# Fitting an antibody to a mixed surface on a DUF4333 protein

How does an antibody cover hydrophobic side chains without stranding the charges and backbone groups beside them? This site on a DUF4333 domain-containing protein from Tsukamurella poses that problem. Valines and isoleucines lie among lysines and acidic residues across a helix, strands and loops, and polar groups that lose their water need new partners.

Target sequence: MGASTSEVSKEELESRSSEILAKEVGVTPDSVVCDGPLKAEIGGSQRCVINKGGGSIGMTATITNVQVDEAKWDVKVDDIPAGK

Starting antibody Fv: VH: DVQLQESGPSLVKPSQTLSLTCSVTGDSITHQAWSWIRKFPGNRLEYMGYVFYFGITEYNPSLKSRISITRDTSKNQYYLDLNSVTTEDTATYYCANLVKGYWGQGTLVTVSA VL: DIVLTQSPATLSVTPGNSVSLSCRASQSVSDYLHWYQQKSHESPRLLIKYDSQRMSGIPSRFRGRGRGTRFRLSINSVETEDFGMYFCQQSFGNNQTFGGGTKLEIK

A model of the two together, with the target as the first chain:
């Protein structure tokens, strides 16, 4: 029953990263689609794609803090469009 | 140390296009949404829209037929074009990053024959 | 559009007293509600983002509280530098909107 502290599910990563983008970057995505779950350890990372208005931009989510039943991550948006 | 500075004409005739530039120093415009806001006489603020990567924009629906916001990351600038202006477009125009709380000083644009 | 209704339109206060400014949204904006101060001939200054997160350099006498449709900005022990216009702004909807403002003036 401790699975939530071992990784962040793909669905949670996508949902919460969408909130992070809105609050930190100022863009509310149409969707965020990640390649998979995010391992809940500091420095763990996952690749995702931000979709908005028919365009796509890659991003990387990187774990910065891990607590009981909660992980936090930063979102870094790529300089280059997704699919390159 | 981040500064935004609006530039462009202070007087525009009706039916013309209002064109403004926002020059940003102290931070890169690449990874953030950058907005235009205007303040009418009488202290009413109106959000106009933002620009982001690759032409991603989101505009105030009331302006969507007349507005274009674009950017040039090599110059670290972004732009407002507002077509077919009327005297009701007279306002102080601000460029801003709303998330970071960065605002330019504003530029008054008067639309008058 | 989400309409933000600020009240009162004008609030007169003696320095040293505390005030509370109201912002009501026509539908829920979650915590995507922000507070600005604007003095004459100046740009808006972001005081509080996301309901309660005070911006760097903003005095602790400014506090935001609310969620959903009802929000308040409290200013404890108003100082003379606090007089001016206060606006709320929401970033939840597809179109961001501002309230009509509250003028805080010396009594």
């Amino acid at each position: 029953m401790g699975a939530s502290t071992s990784e962040v599910s793909k669905e949670e990563l996508e949902s919460r990263s969408s909130e992070i983008l809105a609050k930190e970057v100022g863009v509310t995505p149409d969707s965020v689609v990640c390649d998979g779950p995010l391992k809940a350890e500091i420095g763990g990372s996952q690749r995702c794609v931000i979709n908005k208005g028919g365009g796509s931009i890659g991003m990387t989510a990187t774990i910065t803090n891990v607590q009981v039943d909660e992980a936090k991550w930063d979102v870094k948006v790529d300089d280059i469009p997704a699919g390159k | 140390d981040v500064q935004l500075q609006e530039s462009g004409p202070s007087l525009v005739k009706p039916s013309q296009t209002l064109s403004l530039t926002c020059s940003v120093t102290g931070d890169s415009i690449t990874h953030q949404a950058w907005s235009w806001i205007r303040k009418f006489p009488g202290n009413r603020l109106e959000y106009m829209g933002y620009v982001f990567y690759f032409g991603i924009t989101e505009y105030n629906p009331s302006l969507k037929s007349r507005i274009s916001i674009t950017r040039d990351t090599s110059k670290n600038q972004y732009y407002l074009d507002l077509n077919s202006v009327t005297t009701e477009d007279t306002a102080t125009y601000y460029c801003a990053n709303l998330v970071k709380g960065y605002w330019g000083q504003g530029t008054l644009v008067t639309v008058s024959a | 559009d989400i309409v933000l209704t600020q009240s009162p339109a004008t609030l007169s206060v003696t320095p040293g007293n505390s005030v509370s400014l109201s912002c009501r949204a026509s539908q829920s904006v979650s915590d995507y509600l922000h507070w600005y101060q604007q003095k004459s001939h100046e740009s808006p200054r972001l005081l509080i983002k996301y309901d309660s997160q005070r911006m760097s350099g903003i005095p602790s006498r400014f506090r935001g509280r609310g969620r959903g449709t009802r929000f308040r900005l409290s200013i404890n022990s108003v100082e003379t530098e606090d007089f001016g216009m206060y606006f709320c702004q929401q970033s939840f909807g597809n179109n961001q909107t501002f309230g009509g403002g509250t003028k805080l003036e010396i009594k």

Nothing here is measured in a lab: both the structures and the outcomes come from computational prediction. Antibody residues are marked VH or VL, and numbering runs sequentially along each chain. Each candidate is built on and compared with the template, the best design so far.

At the start, VL faces target A22 and K23. CDR-H1 reaches from target E24 to D79, while CDR-H2 lies across target V25, V27 and the nearby strands.

## VH Y50->W / VH K100->T / VL Y50->L

This candidate is a far poorer predicted binder. In the template, VL Y50 in CDR-L2 rests against target K23 and hydrogen-bonds to the helix backbone, whereas VH Y50 only grazes the target and VH K100 has no lasting contact. Losing the VL tyrosine is a plausible cause, but the swaps come together and the new complex cannot be placed reliably.

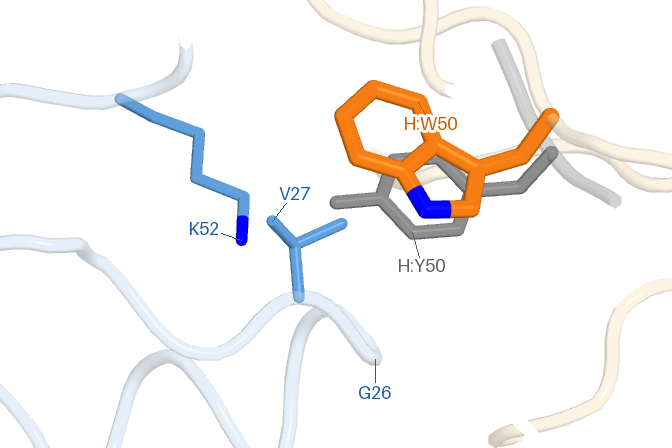
VH Y50->W, with the old side chain in gray, the new one in orange and target G26, V27 and K52 in blue. Only one of the repeated predictions is pictured each time, with dashes for its possible hydrogen bonds; the text goes by what most predictions agree on, which may be fewer bonds.

## VH H31->G / VH Q32->K / VH E58->G

The modelled interaction gets weaker with these swaps. All remove polar partners: VH H31 hydrogen-bonds to target D79, VH Q32 to the backbone of target E24, and VH E58 forms a salt bridge with target K52. No dependable pose emerges, and their separate costs are unknown.

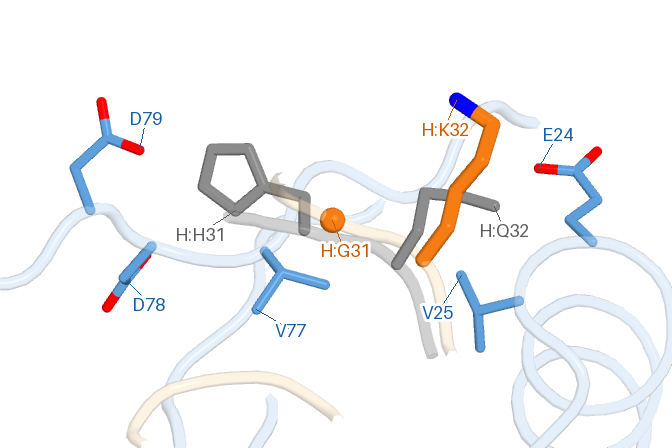
VH H31->G / VH Q32->K near target E24, V25, V77 and D79.

## VH Y50->F / VH V99->A / VL Y32->R

Predicted binding stays about the same, so the template is kept. VH F50 settles against target V27 and K52, and VH A99 in CDR-H3 touches target V25 instead of E24. VL R32 trades packing on target A22 and K23 for a hydrogen bond to target T28. Gains and losses may cancel.

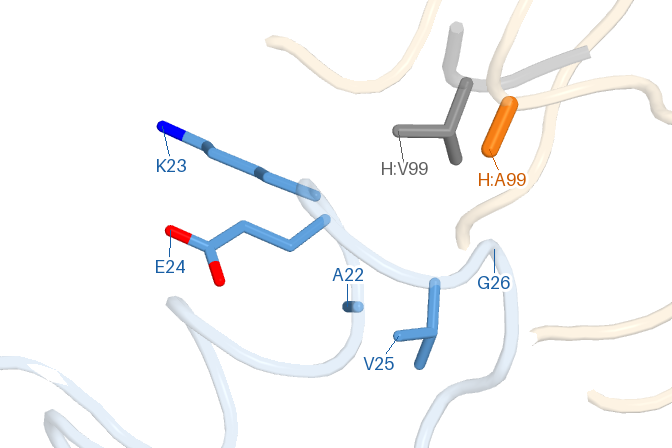
VH V99->A beside target residues A22 through G26.

## VH F54->M

Methionine here is expected to leave affinity essentially unchanged. The original CDR-H2 ring leans on target I57, while the flexible replacement finds target I80. One hydrophobic contact seems to substitute for another.

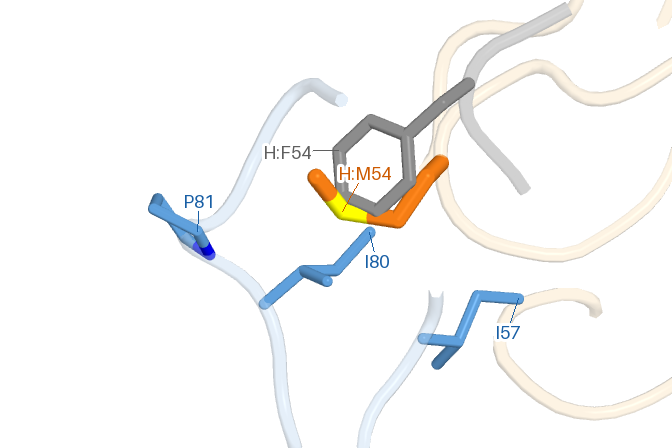
VH F54->M with target I57, I80 and P81.

## VH A33->R / VH Y53->H / VL Y32->E

Together these swaps make a poorer predicted binder. VH H53 keeps much of the tyrosine's footprint, but VH R33 bonds to the backbone of target G26 in place of alanine's main-chain bond with target V25. VL E32 lets go of target A22 and K23. Either disturbance around the helix could be responsible.

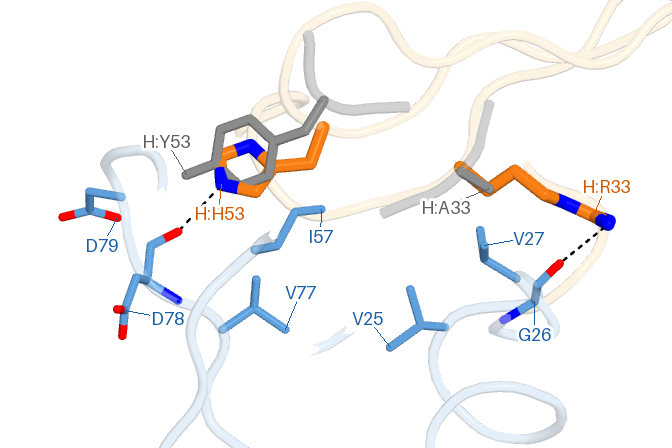
VH A33->R / VH Y53->H among target V25, G26, I57, V77 and D78.

## VH H31->L

With leucine, the modelled interaction holds roughly steady. This CDR-H1 position gives up its hydrogen bond to target D79 and its packing on target V77, and touches target I80 instead. New hydrophobic contact may offset those losses.

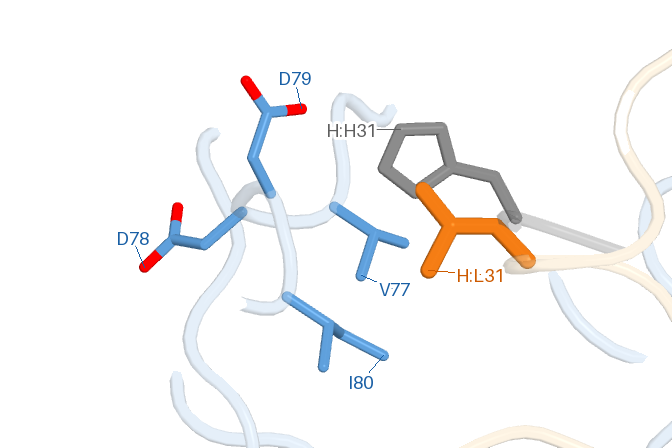
VH H31->L alongside target V77, D79 and I80.

## VL Y50->M

This swap is expected to reduce affinity. Methionine lacks both the ring that lies on target K23 and the hydroxyl that can bond to the backbone of target A22 and K23. The new arrangement is uncertain, but the isolated swap suggests that the tyrosine matters.

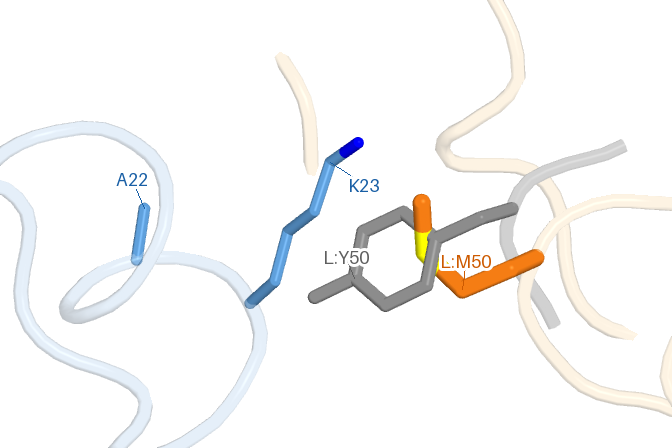
VL Y50->M next to target A22 and K23.

## VH Q32->Y

The candidate is a comparable predicted binder. Glutamine's hydrogen bond to the backbone of target E24 gives way to ring packing on target E24 and V25, apparently a fair exchange.

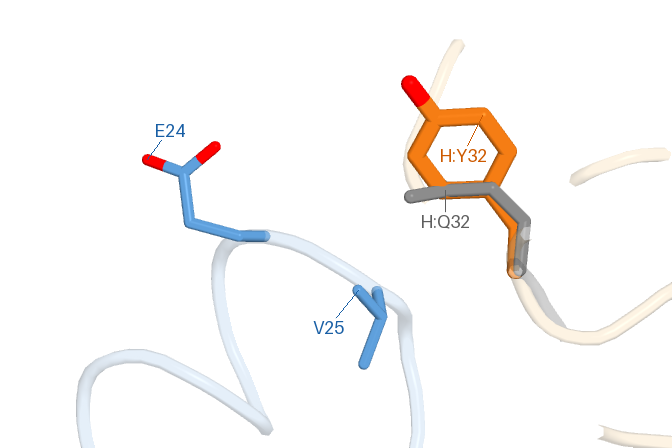
VH Q32->Y with target E24 and V25.

## VH E58->Y

Tyrosine at this position weakens the modelled interaction. The CDR-H2 glutamate pairs with the positive charge of target K52, and a neutral ring cannot make that salt bridge. This is the likely cost, though the prediction does not settle on a pose.

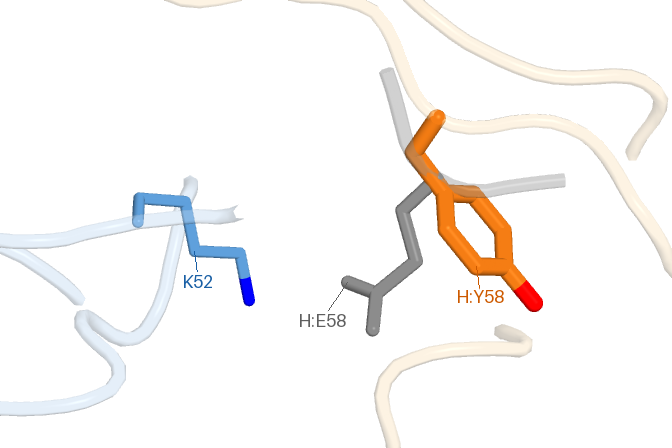
VH E58->Y and target K52.

## VL Y50->R

Arginine is expected to reduce affinity sharply. It removes the tyrosine that holds the backbone of target A22 and K23, and may put a positive charge beside that lysine. Repulsion could explain why it fares worse than methionine, but there is no reliable geometry to check.

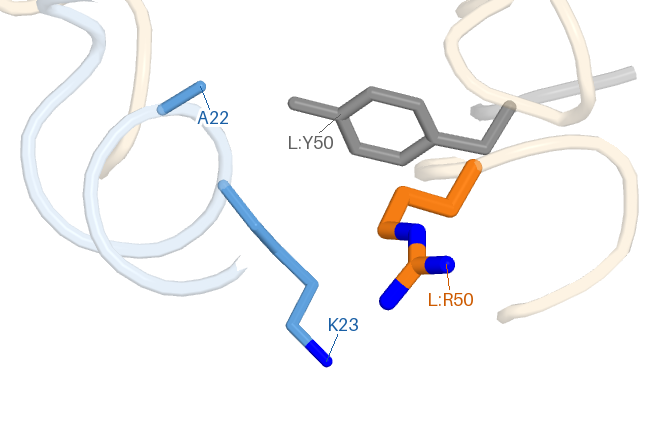
VL Y50->R beside target A22 and K23.

## VH I56->Q

Little changes in predicted binding. Isoleucine in CDR-H2 presses against target K52, whereas glutamine hydrogen-bonds to that residue's backbone. The position seems to accept either kind of contact.

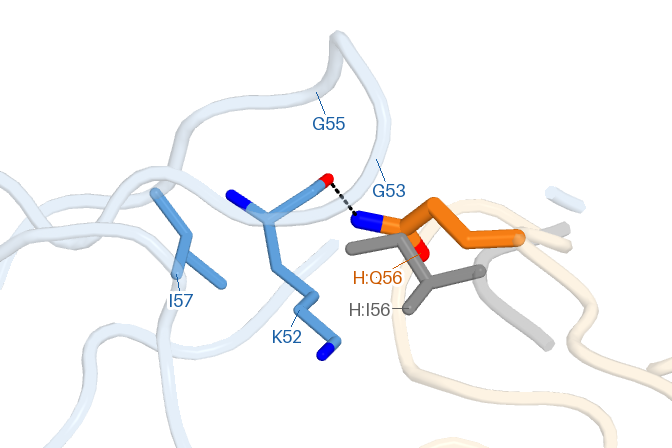
VH I56->Q near target K52, G53, G55 and I57.

## VH H31->I

Isoleucine makes neither a better nor a poorer predicted binder. It keeps contact with target V77 and adds target I80, but cannot hydrogen-bond to target D79. As with leucine, hydrophobic contact alone appears to bring no net gain.

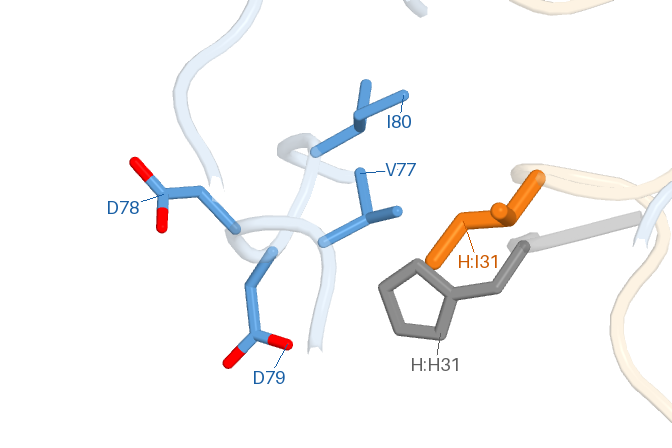
VH H31->I with target V77, D79 and I80.

## VH T30->L

Expected affinity is about level after this swap. The CDR-H1 threonine only brushes target D79, and leucine finds no stable partner, so there is probably little at stake. The starting design is still the template.

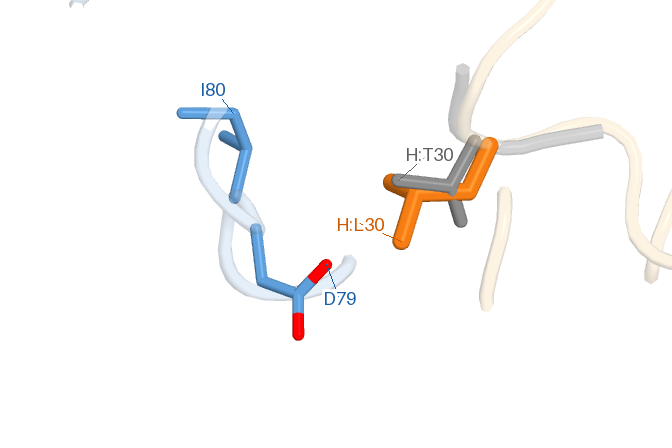
VH T30->L near target D79 and I80.

## VH H31->Y

Tyrosine here gives a better predicted binder, which becomes the template. Where histidine meets target V77 and D79, the new ring lies against target I80, and the residue hydrogen-bonds to that isoleucine's backbone. Leucine and isoleucine also reach target I80 without benefit, so the advantage may come from combining a packing surface with a far-reaching polar tip.

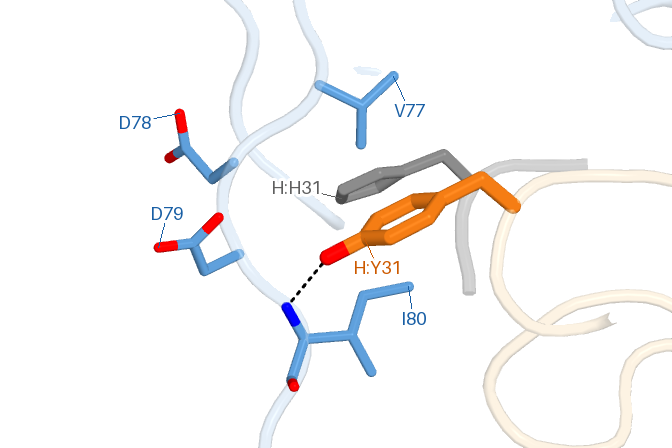
VH H31->Y alongside target V77, D78, D79 and I80.

## VH Q32->E / VL D31->W / VL Y50->S

The modelled interaction gets much weaker, and these swaps are dropped. VH Q32 makes only glancing contact in this template, but VL D31 forms a salt bridge with target K23 while VL Y50 packs against it and bonds to its backbone. Stripping the lysine of these partners is a likely cause, although the pose is unresolved and no swap is isolated.

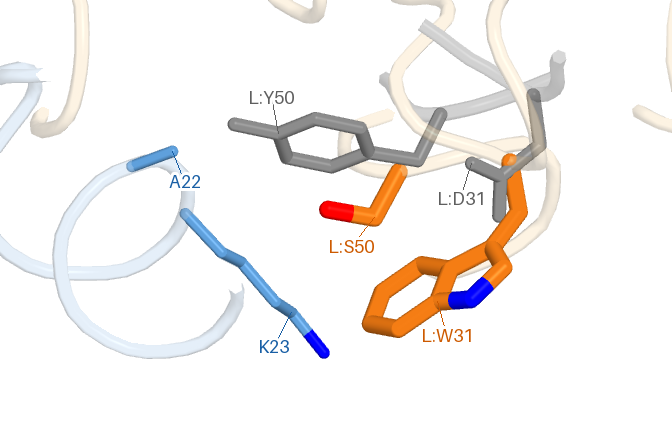
VL D31->W / VL Y50->S beside target A22 and K23.

## VH T30->K / VH F54->G / VL S52->D

This combination is expected to enhance affinity, and all its swaps join the template. Beforehand, VH T30 touches target I80, and VH F54 spreads over target I57, I80, P81 and K84. Afterwards, VH G54 scarcely reaches the target, and neither VH K30 nor VL D52 holds a contact.

These local changes do not explain the gain. CDR-H1 may seat better, since VH Y31 gains a hydrogen bond to target D79, and VH Q32 and VH A33 close in on target V25 and G26. No single swap can take the credit.

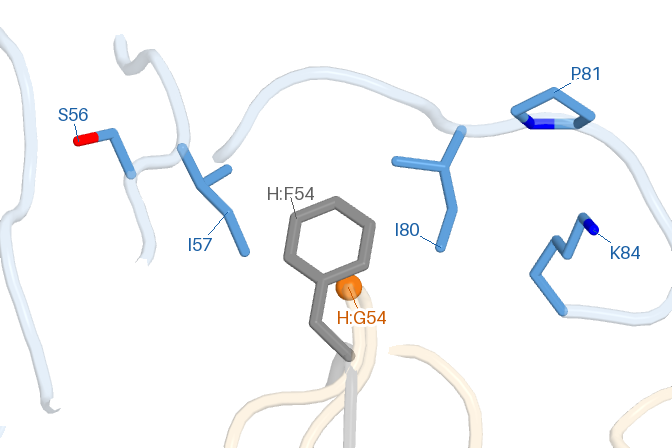
VH F54->G with target S56, I57, I80, P81 and K84.

## VH Y53->A

Alanine makes the modelled interaction far stronger, and the swap is kept. The tyrosine covers target I57, V77 and I80 and bonds to the backbone of target D78, while alanine retains only target I80. However, neighbouring VH G54 now forms a main-chain hydrogen bond with target S56, VH I56 reaches target G55, and VH Y50 meets target K52.

Removing the ring probably lets CDR-H2 lie closer to the target strand. The earlier histidine at this position, tried with other swaps, keeps a ring and shows no such gain.

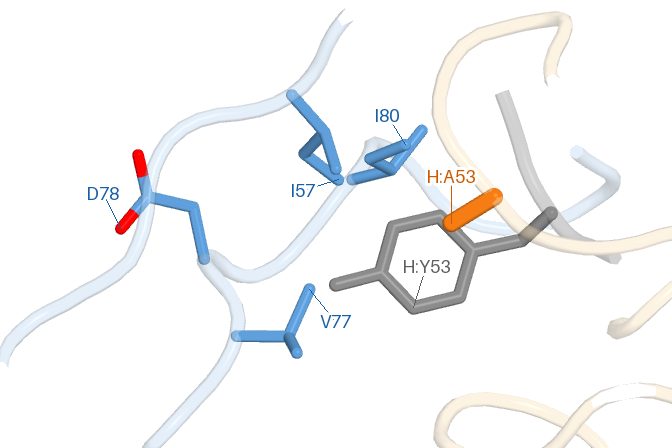
VH Y53->A among target I57, V77, D78 and I80.

## The resulting design

The best design overall carries VH T30->K / VH H31->Y / VH Y53->A / VH F54->G / VL S52->D. It is a far better predicted binder than the start, with a confidently modelled interface in which framework residues VH R71 and VH T73 also hydrogen-bond to the backbone at the target's C-terminus.

Final sequence: VH: DVQLQESGPSLVKPSQTLSLTCSVTGDSIKYQAWSWIRKFPGNRLEYMGYVFAGGITEYNPSLKSRISITRDTSKNQYYLDLNSVTTEDTATYYCANLVKGYWGQGTLVTVSA VL: DIVLTQSPATLSVTPGNSVSLSCRASQSVSDYLHWYQQKSHESPRLLIKYDDQRMSGIPSRFRGRGRGTRFRLSINSVETEDFGMYFCQQSFGNNQTFGGGTKLEIK

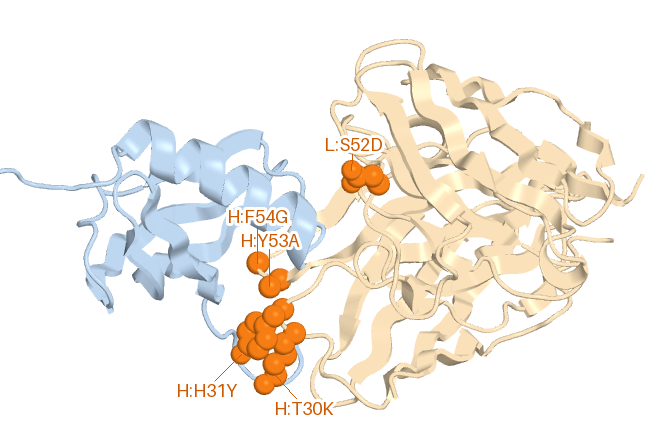
The whole final complex, with the target in pale blue, the binder in pale orange and side chains that differ from the start as orange spheres.

## What this target wants from a binder

The predictions favor acidic partners for the target's lysines: VH E58 for target K52 and, less directly tested, VL D31 for target K23. They also favor tyrosine at VL 50, where it packs on target K23 and bonds to the helix backbone. Every candidate that replaces VL Y50 or VH E58 is a poorer predicted binder, so avoid losing them, and especially avoid arginine at VL 50.

Near target D79 and I80, the preference at VH 31 is for tyrosine, which can both pack and hydrogen-bond, over purely aliphatic side chains. At the CDR-H2 tip, the predictions favor small residues: alanine at VH 53, next to a glycine at VH 54 whose own contribution is not isolated. VH 32 and VH 56 tolerate some variety. The favored design pairs backbone with backbone, VH A33 with target V25 and VH G54 with target S56, so avoid bulk that could hold those main chains apart.